Antibody substitutions against Cas2

The target is the CRISPR-associated endoribonuclease Cas2 from Alphaproteobacteria.

Target sequence: MAYFVVSYDLQDEKDYPELWEEMDRLKAVKCLLSMYLVELNSTAKDVREHLSSYIDQDDRLMVIEFSKKPSYQKALAGTNNWVNPRFN

Starting antibody Fv, with heavy (HC) and light (LC) chains each numbered sequentially: VH: QVQLQQSGAELVKPGASVKLSCTPSGFAFTRLDAQWVKQRPEQGLEWIGRIIPINGRIKYDPKFQGKATITADTSSNTAYLQLSSLTSEDTAVYYCASDIALDPDKRGLDYWGQGTTVTVSS VL: DIEMTQSPSSLGVSVGEKVTMSCKSSQNLLRNERGRNYLAWYQQKPGQSPKLLIYWASTRDSGVPDRFTGTGSGTDFTLTISSVKAEDLAVYYCQQHLLGLLTFGAGTKLELK

Backbone model:
Amino acid sequence: MAYFVVSYDLQDEKDYPELWEEMDRLKAVKCLLSMYLVELNSTAKDVREHLSSYIDQDDRLMVIEFSKKPSYQKALAGTNNWVNPRFN
Amino acid sequence: QVQLQQSGAELVKPGASVKLSCTPSGFAFTRLDAQWVKQRPEQGLEWIGRIIPINGRIKYDPKFQGKATITADTSSNTAYLQLSSLTSEDTAVYYCASDIALDPDKRGLDYWGQGTTVTVSS
Amino acid sequence: DIEMTQSPSSLGVSVGEKVTMSCKSSQNLLRNERGRNYLAWYQQKPGQSPKLLIYWASTRDSGVPDRFTGTGSGTDFTLTISSVKAEDLAVYYCQQHLLGLLTFGAGTKLELK
């Protein structure tokens, strides 16, 4: 199992309902307005390739594997519930 | 070992409501979803809906809108299915199940509870 | 909505026979970026909960015997049992999970002749 940050720049005029549904299925937490945290048995490359099918070619996507507890302030609701059990 | 423990059998009257529970063990509740499946006697499986406990988001099959209410309580690590305005058509076994999203690609419902029998009798 | 059609509705078999059952989807279940079909098969023995048998159309779940083989892609899928055992008598359901709504087929019941 590995942890990933997913960050994106999406076109404001477009609707991405399938992306948001997929993030829910993956049990990812939205920690900032354009950032998710997720735990998967995968690689950053495979996670990016998977998520790229939910966005358009002109959208921007970055996936970063991490292993240390993130430091944050005023993150969106649910972030503590995702971070705390994983980094006690 | 993940297990989904469901509440016991219910014998209820038409027009009443019932609330069924599902409590996982062996895995964190916020890392699972809670999905509900209906099976009438001698019939197939019907997906009712699911909740994602970490964000509270719910989806229903349109057939069950207004009949079923799915909730979750993260403080007790329990998911609930409430059925309202019960009729004989609601007599069934109700399963909770969960999709463990370890891989980016969807797999299916990895874990199933033992089922809760609801009998609606006049 | 995605419709799932299973055939036949029931099969009478003898122990040791090879059996094949069909599942058809009204929509393409293949996710092209990784070559995965979002199609699962479940086994439900009498009096028991369903059990995940095959995922991604052809991948056996842990502990599933190799006599169970899933094949197909896109809209047409097949579950094959190469040599039926008495313990395989069950109802088999296919299920799609492409868009967050889950749809089961009506099932194929495998029973003794």
């Amino acid at each position: 199992m590995a942890y990933f940050v997913v960050s994106y720049d999406l076109q404001d005029e477009k609707d991405y309902p399938e992306l948001w549904e997929e993030m829910d299925r993956l049990k990812a937490v939205k920690c900032l307005l354009s950032m998710y945290l997720v735990e998967l048995n995968s690689t950053a490359k495979d996670v990016r390739e998977h998520l790229s099918s939910y966005i358009d070619q002109d959208d921007r996507l970055m996936v970063i594997e991490f292993s240390k507890k993130p430091s944050y302030q005023k993150a969106l609701a649910g972030t503590n519930n995702w971070v705390n059990p994983r980094f006690n | 070992q993940v297990q989904l423990q469901q509440s016991g059998a219910e014998l209820v009257k038409p027009g009443a409501s019932v609330k069924l529970s599902c409590t996982p063990s062996g895995f964190a509740f916020t890392r699972l979803d809670a999905q509900w499946v209906k099976q009438r006697p001698e019939q197939g499986l019907e997906w009712i809906g699911r909740i994602i406990p970490i964000n509270g988001r719910i989806k229903y099959d349109p057939k069950f809108q207004g009949k079923a209410t799915i909730t979750a309580d993260t403080s007790s690590n329990t998911a609930y299915l409430q059925l309202s305005s019960l009729t004989s058509e609601d007599t069934a076994v109700y399963y909770c199940a969960s999709d463990i999203a370890l891989d980016p690609d969807k797999r299916g419902l990895d874990y199933w509870g033992q089922g809760t029998t609801v009998t609606v009798s006049s | 909505d995605i419709e799932m059609t299973q055939s036949p509705s029931s099969l009478g078999v003898s122990v040791g026979e090879k059996v094949t059952m069909s599942c058809k989807s009204s929509q393409n279940l293949l996710r092209n970026e990784r070559g995965r079909n979002y199609l699962a098969w479940y086994q439900q023995k009498p009096g028991q909960s369903p059990k995940l048998l095959i995922y991604w159309a052809s991948t056996r779940d842990s502990g599933v015997p190799d006599r169970f083989t899933g094949t197909g892609s896109g809209t047409d899928f097949t579950l094959t049992i190469s040599s039926v055992k008495a313990e395989d008598l069950a109802v088999y359901y296919c299920q799609q999970h492409l868009l967050g709504l889950l749809t089961f087929g009506a099932g194929t019941k495998l029973e003794l002749k």

Every structure and binding outcome here is a computed prediction, and nothing has been measured.

1. Problem: True or false: the HC A101I mutant is predicted to outperform the starting design in binding Cas2. Solution: False, it is predicted to underperform badly. HC Ala101, in CDR-H3, makes no steady target contact, yet with isoleucine the antibody cannot be placed reliably. Lost contacts do not explain this; perhaps the branched side chain crowds the loop. The starting design remains the running best.

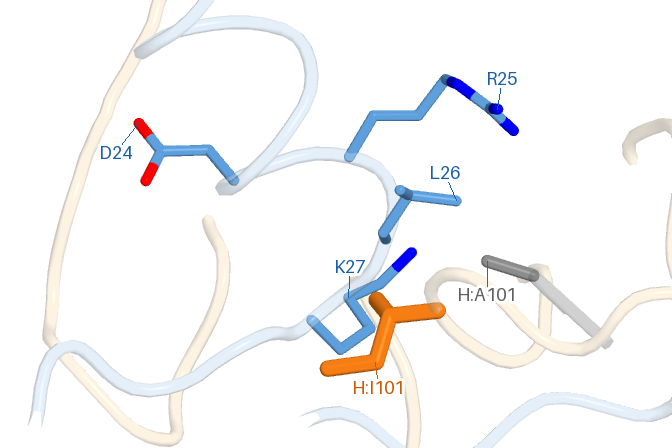
HC A101I is overlaid on the earlier pose, with the old side chain gray, the new one orange and target Asp24, Arg25, Leu26 and Lys27 blue. These views use one predicted model apiece and draw its polar contacts as dashes; the text follows the consensus of the predictions, so the two can differ.

2. Problem: Is HC L102A with HC D103S a neutral change for binding? Solution: No, it is predicted to be very detrimental. In CDR-H3, Leu102 rests against target Met1 and shares a backbone hydrogen bond with target Asn41, while Asp103 only grazes the surface. The mutant has no dependable binding mode. Alanine may sacrifice packing, or serine may unsettle the loop.

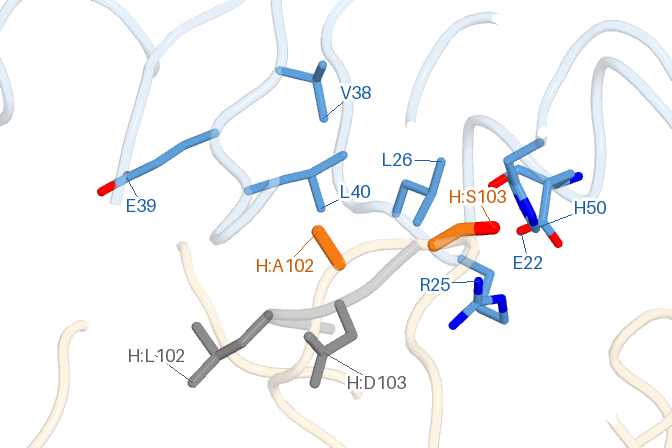
HC L102A and D103S are overlaid near target Arg25, Leu26, Glu39 and Leu40.

3. Problem: True or false: HC N55S with LC L99K strengthens predicted binding. Solution: False; modelled binding gets much weaker. HC Asn55 in CDR-H2 hydrogen-bonds to target Asp24, and LC Leu99 in CDR-L3 lies against target Glu18. Lysine might seem a natural partner for that glutamate, but no convincing complex emerges. Serine's shorter reach or the loss of leucine's packing could be responsible.

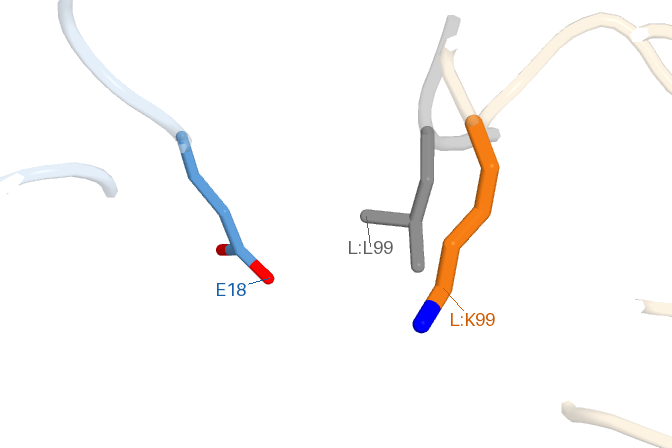
LC L99K is overlaid beside target Glu18.

4. Problem: True or false: the mutant with HC D33R and HC D103S is expected to outperform the running best. Solution: False, it is expected to bind far worse. HC Asp33 in CDR-H1 sits against target Lys27, so arginine there plausibly brings repulsion, and the mutant's placement is uncertain. HC Asp103 makes only glancing contact, but its replacement may contribute too.

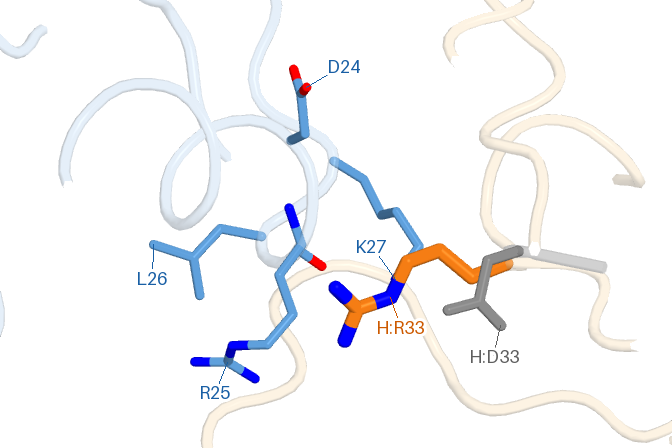
HC D33R is overlaid near target Asp24, Arg25, Leu26 and Lys27.

5. Problem: Is HC K59H with LC R31Q neutral as far as binding goes? Solution: No, the predicted loss is large. HC Lys59 in CDR-H2 forms a salt bridge with target Glu21, while LC Arg31 in CDR-L1 hydrogen-bonds to target Ser53 and Tyr54. Both replacements are shorter and largely uncharged, which may be why the mutant finds no clear position on Cas2.

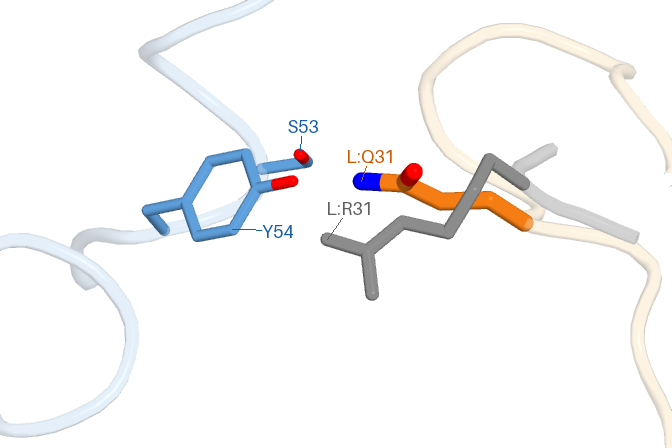
LC R31Q is overlaid beside target Ser53 and Tyr54.

6. Problem: True or false: HC R57P strengthens predicted binding. Solution: False; computed binding weakens sharply. HC Arg57 in CDR-H2 lies against target Asp24 and forms a salt bridge with it. Proline removes the charge and constrains the backbone, and either effect could explain why no reliable complex is found.

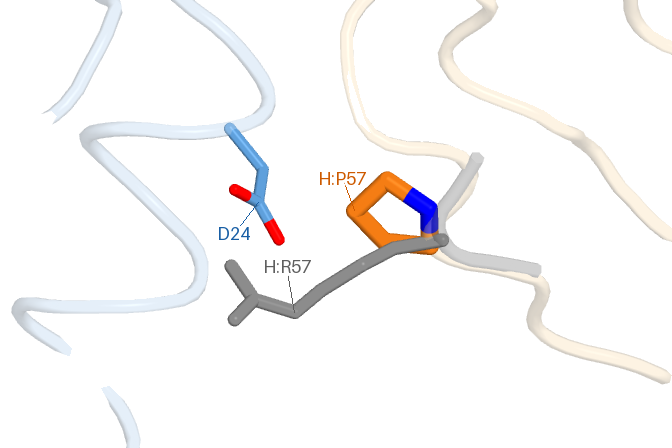
HC R57P is overlaid beside target Asp24.

7. Problem: True or false: HC A101I with LC L99R is predicted to beat the running best. Solution: False, it is predicted to fall far behind. HC Ala101 has no steady partner, LC Leu99 touches target Glu18, and the mutant's contacts cannot be assigned. Since A101I is already damaging alone, we learn little about the arginine.

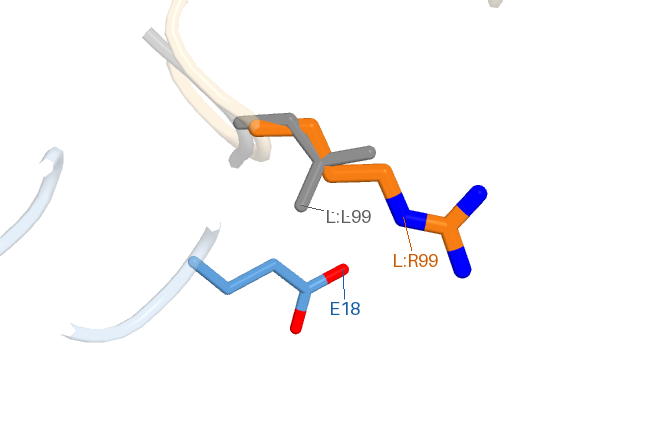
LC L99R is overlaid beside target Glu18.

8. Problem: Is HC L32I with LC R34L a neutral change? Solution: No, it is strongly detrimental to predicted binding. HC Leu32 in CDR-H1 only brushes target Lys27, whereas LC Arg34 in CDR-L1 leans on target His50 and forms a salt bridge with target Asp46. The mutant cannot be placed with confidence. Losing the arginine seems the likelier cause, though this pair does not isolate it.

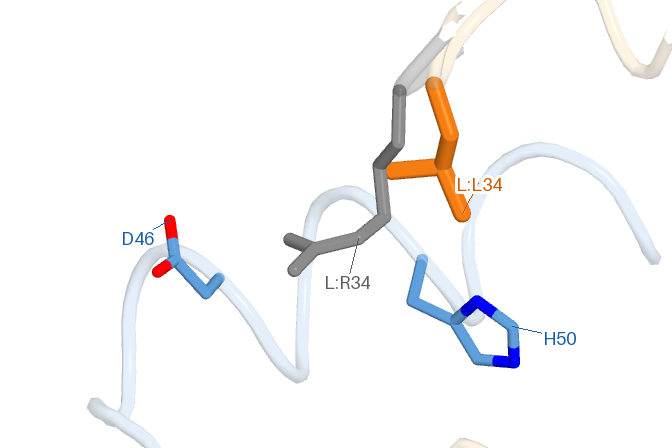
LC R34L is overlaid near target Asp46 and His50.

9. Problem: True or false: HC T30Y with HC P104I strengthens predicted binding. Solution: True, modelled binding improves. In CDR-H3, Ile104 keeps proline's backbone hydrogen bond to target Arg25 and its packing against target Ser42 and His50, and also reaches target Asp46 and Val47. The hydrogen bond to His50 goes, as does the LC Arg34 salt bridge to Asp46. Neither residue at HC position 30, in CDR-H1, makes steady contact here, so added nonpolar packing by Ile104 is a plausible but unproven reason. Both substitutions enter the running best.

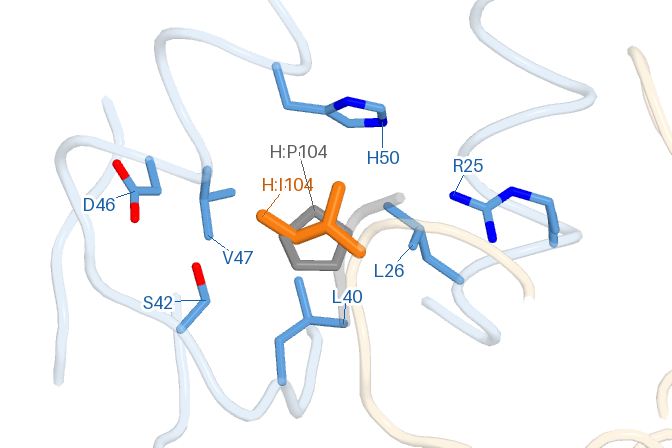
HC P104I is shown with target Arg25, Ser42, Asp46, Val47 and His50.

10. Problem: True or false: HC K59H with HC I104N is expected to outperform the running best. Solution: False, expected binding is far poorer. The pair removes the lysine that bridges to target Glu21 and puts a polar amide where isoleucine meets target Val47 and His50. Either could account for the lack of a credible bound arrangement.

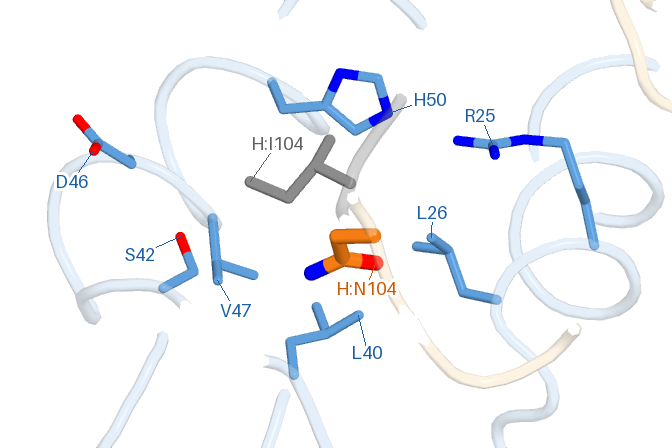
HC I104N is overlaid near target Leu26, Leu40, Val47 and His50.

11. Problem: Is HC I54F with LC R31E neutral for binding? Solution: No, it is predicted to do considerable harm. HC Ile54 in CDR-H2 nestles against target Lys27, Asn81 and Trp82, and LC Arg31 hydrogen-bonds to target Tyr54. The mutant's interface is unresolved. Phenylalanine may be too bulky, or the charge reversal may disturb the light chain's contacts.

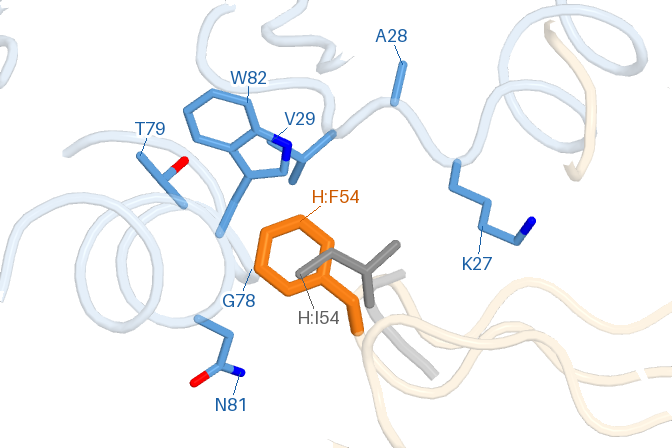
HC I54F is overlaid near target Lys27, Val29, Asn81 and Trp82.

12. Problem: True or false: HC Y30S with HC K59S strengthens predicted binding. Solution: False; it is predicted to get much weaker. HC Tyr30 has no steady contact at this stage, but serine cannot replace the salt bridge from HC Lys59 to target Glu21, and no dependable complex results. Mutants 5 and 10 also lose this lysine, which suggests it matters, although each carries another substitution.

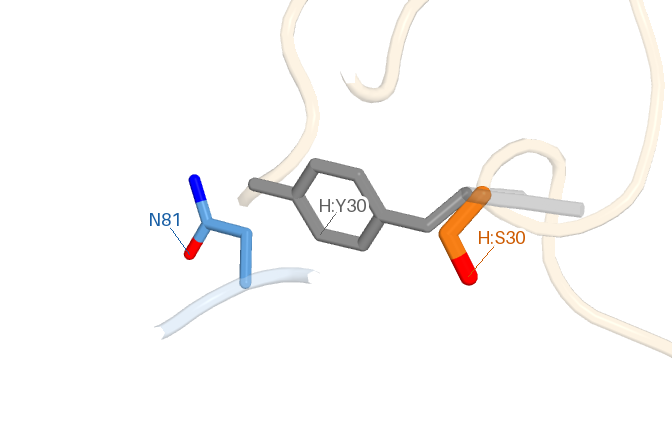
HC Y30S is overlaid near target Asn81.

13. Problem: True or false: HC N55K with LC L99E is predicted to outperform the running best. Solution: False, it is predicted to underperform by a wide margin. HC Asn55 now only skims target Asp24 and Ala28, while LC Leu99 still rests on target Glu18. The mutant has no trustworthy placement. Glutamate beside glutamate could repel, and the long lysine may fit poorly.

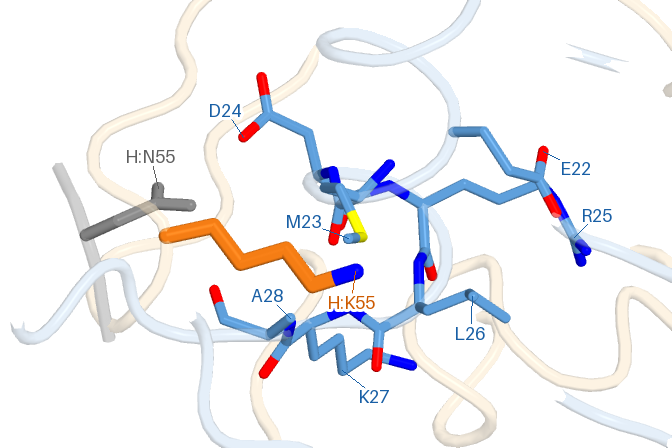
HC N55K is overlaid near target Asp24, Lys27 and Ala28.

14. Problem: Is HC L32I with HC L102T a neutral change? Solution: No, it is predicted to be highly beneficial. HC Ile32, like leucine, just brushes target Lys27. HC Thr102 keeps the contact with target Met1 and the backbone bond to target Asn41, but gives up leucine's packing against target Glu39 and Leu40. Nearby, HC Ala101 settles against target Arg25 and Leu26, and HC Ile104 trades target Ser42 for Leu26. Packing is lost between HC Ile52 and target Lys27, and between HC Arg57 and target Asp24. Perhaps CDR-H3 seats better, but neither substitution can take sole credit. Both join the running best.

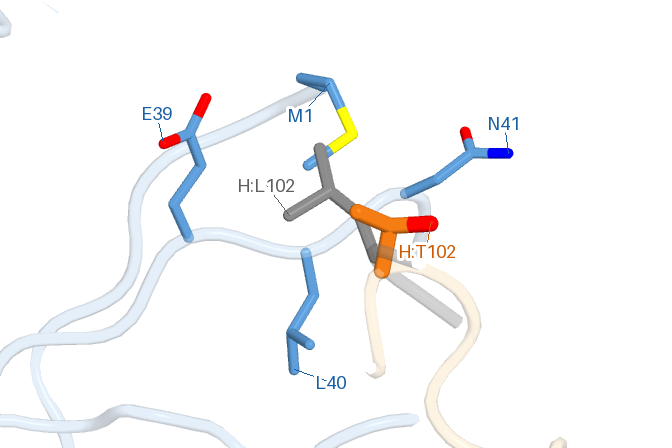
HC L102T is shown with target Met1, Glu39, Leu40 and Asn41.

15. Problem: True or false: HC I54N with HC D99E strengthens predicted binding. Solution: False; computed binding is essentially unchanged. HC Asn54 still touches target Trp82, but exchanges isoleucine's packing against target Val29 and Asn81 for hydrogen bonds to target Arg86 and the Lys27 backbone. In CDR-H3, Glu99 keeps aspartate's contacts and adds a salt bridge to target Arg25, while HC Arg50 gains one to target Asp24. The cost of stripping water from polar groups may offset these gains. Neither substitution is kept.

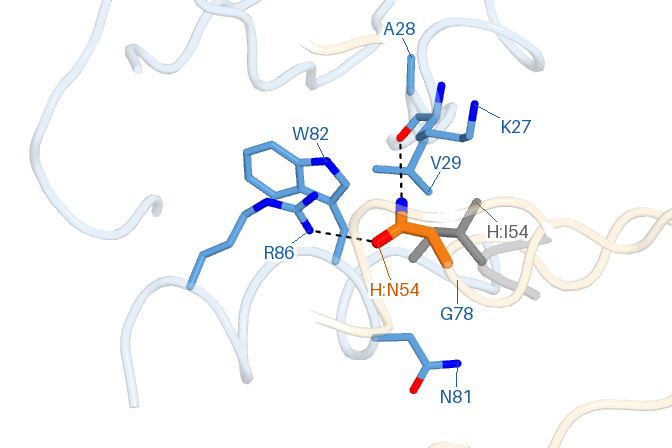
HC I54N is shown with target Lys27, Val29, Asn81, Trp82 and Arg86.

16. Problem: True or false: the HC R107P mutant is expected to outperform the running best. Solution: True, it is expected to bind better. HC Arg107 in CDR-H3 forms a salt bridge with target Glu22 but also presses its positive charge close to target Arg25. Proline keeps the packing against Arg25, although HC Ala101 loses its own. Relief of repulsion, or a stiffer loop, may outweigh the lost bridge. The substitution enters the running best.

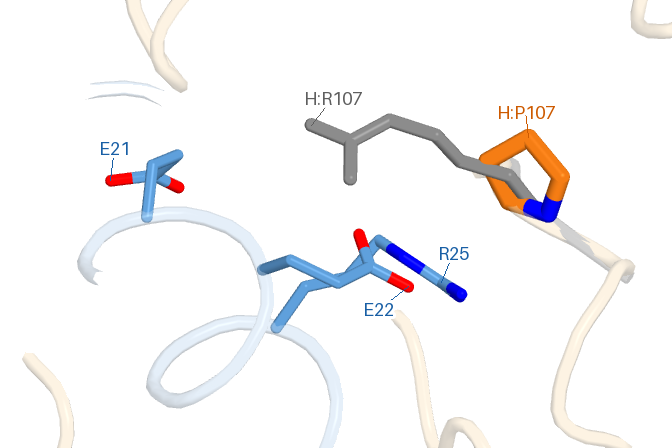
HC R107P is shown with target Glu21, Glu22 and Arg25.

17. Problem: Is LC G100L neutral as far as binding goes? Solution: No, it is predicted to be very detrimental. LC Gly100 in CDR-L3 grazes target Glu21, and leucine makes no steady contact. Across the interface, HC Tyr30 gives up the hydrogen bond and packing it now has with target Asn81 for contact with target Pro85 and Arg86, and HC Ile54 loses target Val29. The added bulk may shift the whole antibody. Glycine stays.

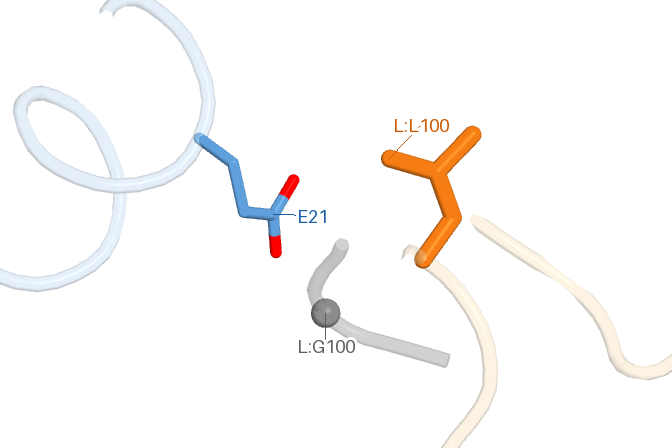
LC G100L is shown with target Glu21.

The overall best is mutant 16, which carries HC T30Y, L32I, L102T, P104I and R107P and is predicted to bind far better than the starting design.

Final sequence: VH: QVQLQQSGAELVKPGASVKLSCTPSGFAFYRIDAQWVKQRPEQGLEWIGRIIPINGRIKYDPKFQGKATITADTSSNTAYLQLSSLTSEDTAVYYCASDIATDIDKPGLDYWGQGTTVTVSS VL: DIEMTQSPSSLGVSVGEKVTMSCKSSQNLLRNERGRNYLAWYQQKPGQSPKLLIYWASTRDSGVPDRFTGTGSGTDFTLTISSVKAEDLAVYYCQQHLLGLLTFGAGTKLELK

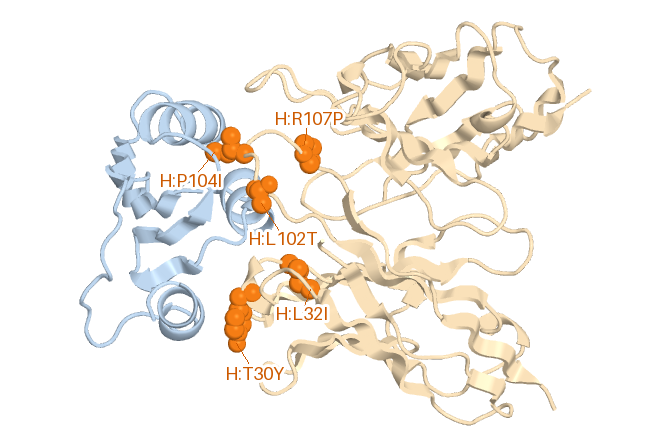
The final complex shows Cas2 in pale blue and the antibody in pale orange, with side chains that differ from the start as orange spheres.

What does Cas2 want from a binder? The predictions favor a CDR-H3 fitted closely around target Arg25 and Leu26. That means a small HC Ala101, a nonpolar HC Ile104 against target Leu26, Leu40, Val47 and His50, and an uncharged HC Pro107 beside Arg25. HC Thr102 holds target Asn41 through its backbone, so a large side chain appears unnecessary there.

Around this loop, the predictions favor complementary charges. HC Asp33 and Asp99 pair with target Lys27 and Arg25, respectively. HC Arg50 and Lys59 meet target Glu21, HC Arg57 meets target Asp24, HC Arg31 meets target Glu39, and LC Arg31 and Arg34 end up paired with target Glu18. HC position 54, against target Trp82, accepts isoleucine, or asparagine when accompanied by HC D99E.

Single substitutions argue against bulk at HC position 101 or LC position 100, proline at HC position 57 and arginine at HC position 107. Less certainly, because the evidence comes from pairs, the predictions also disfavor replacing HC Lys59, reversing the charge of HC Asp33 or LC Arg31, making HC position 104 polar, or putting either charge in place of LC Leu99.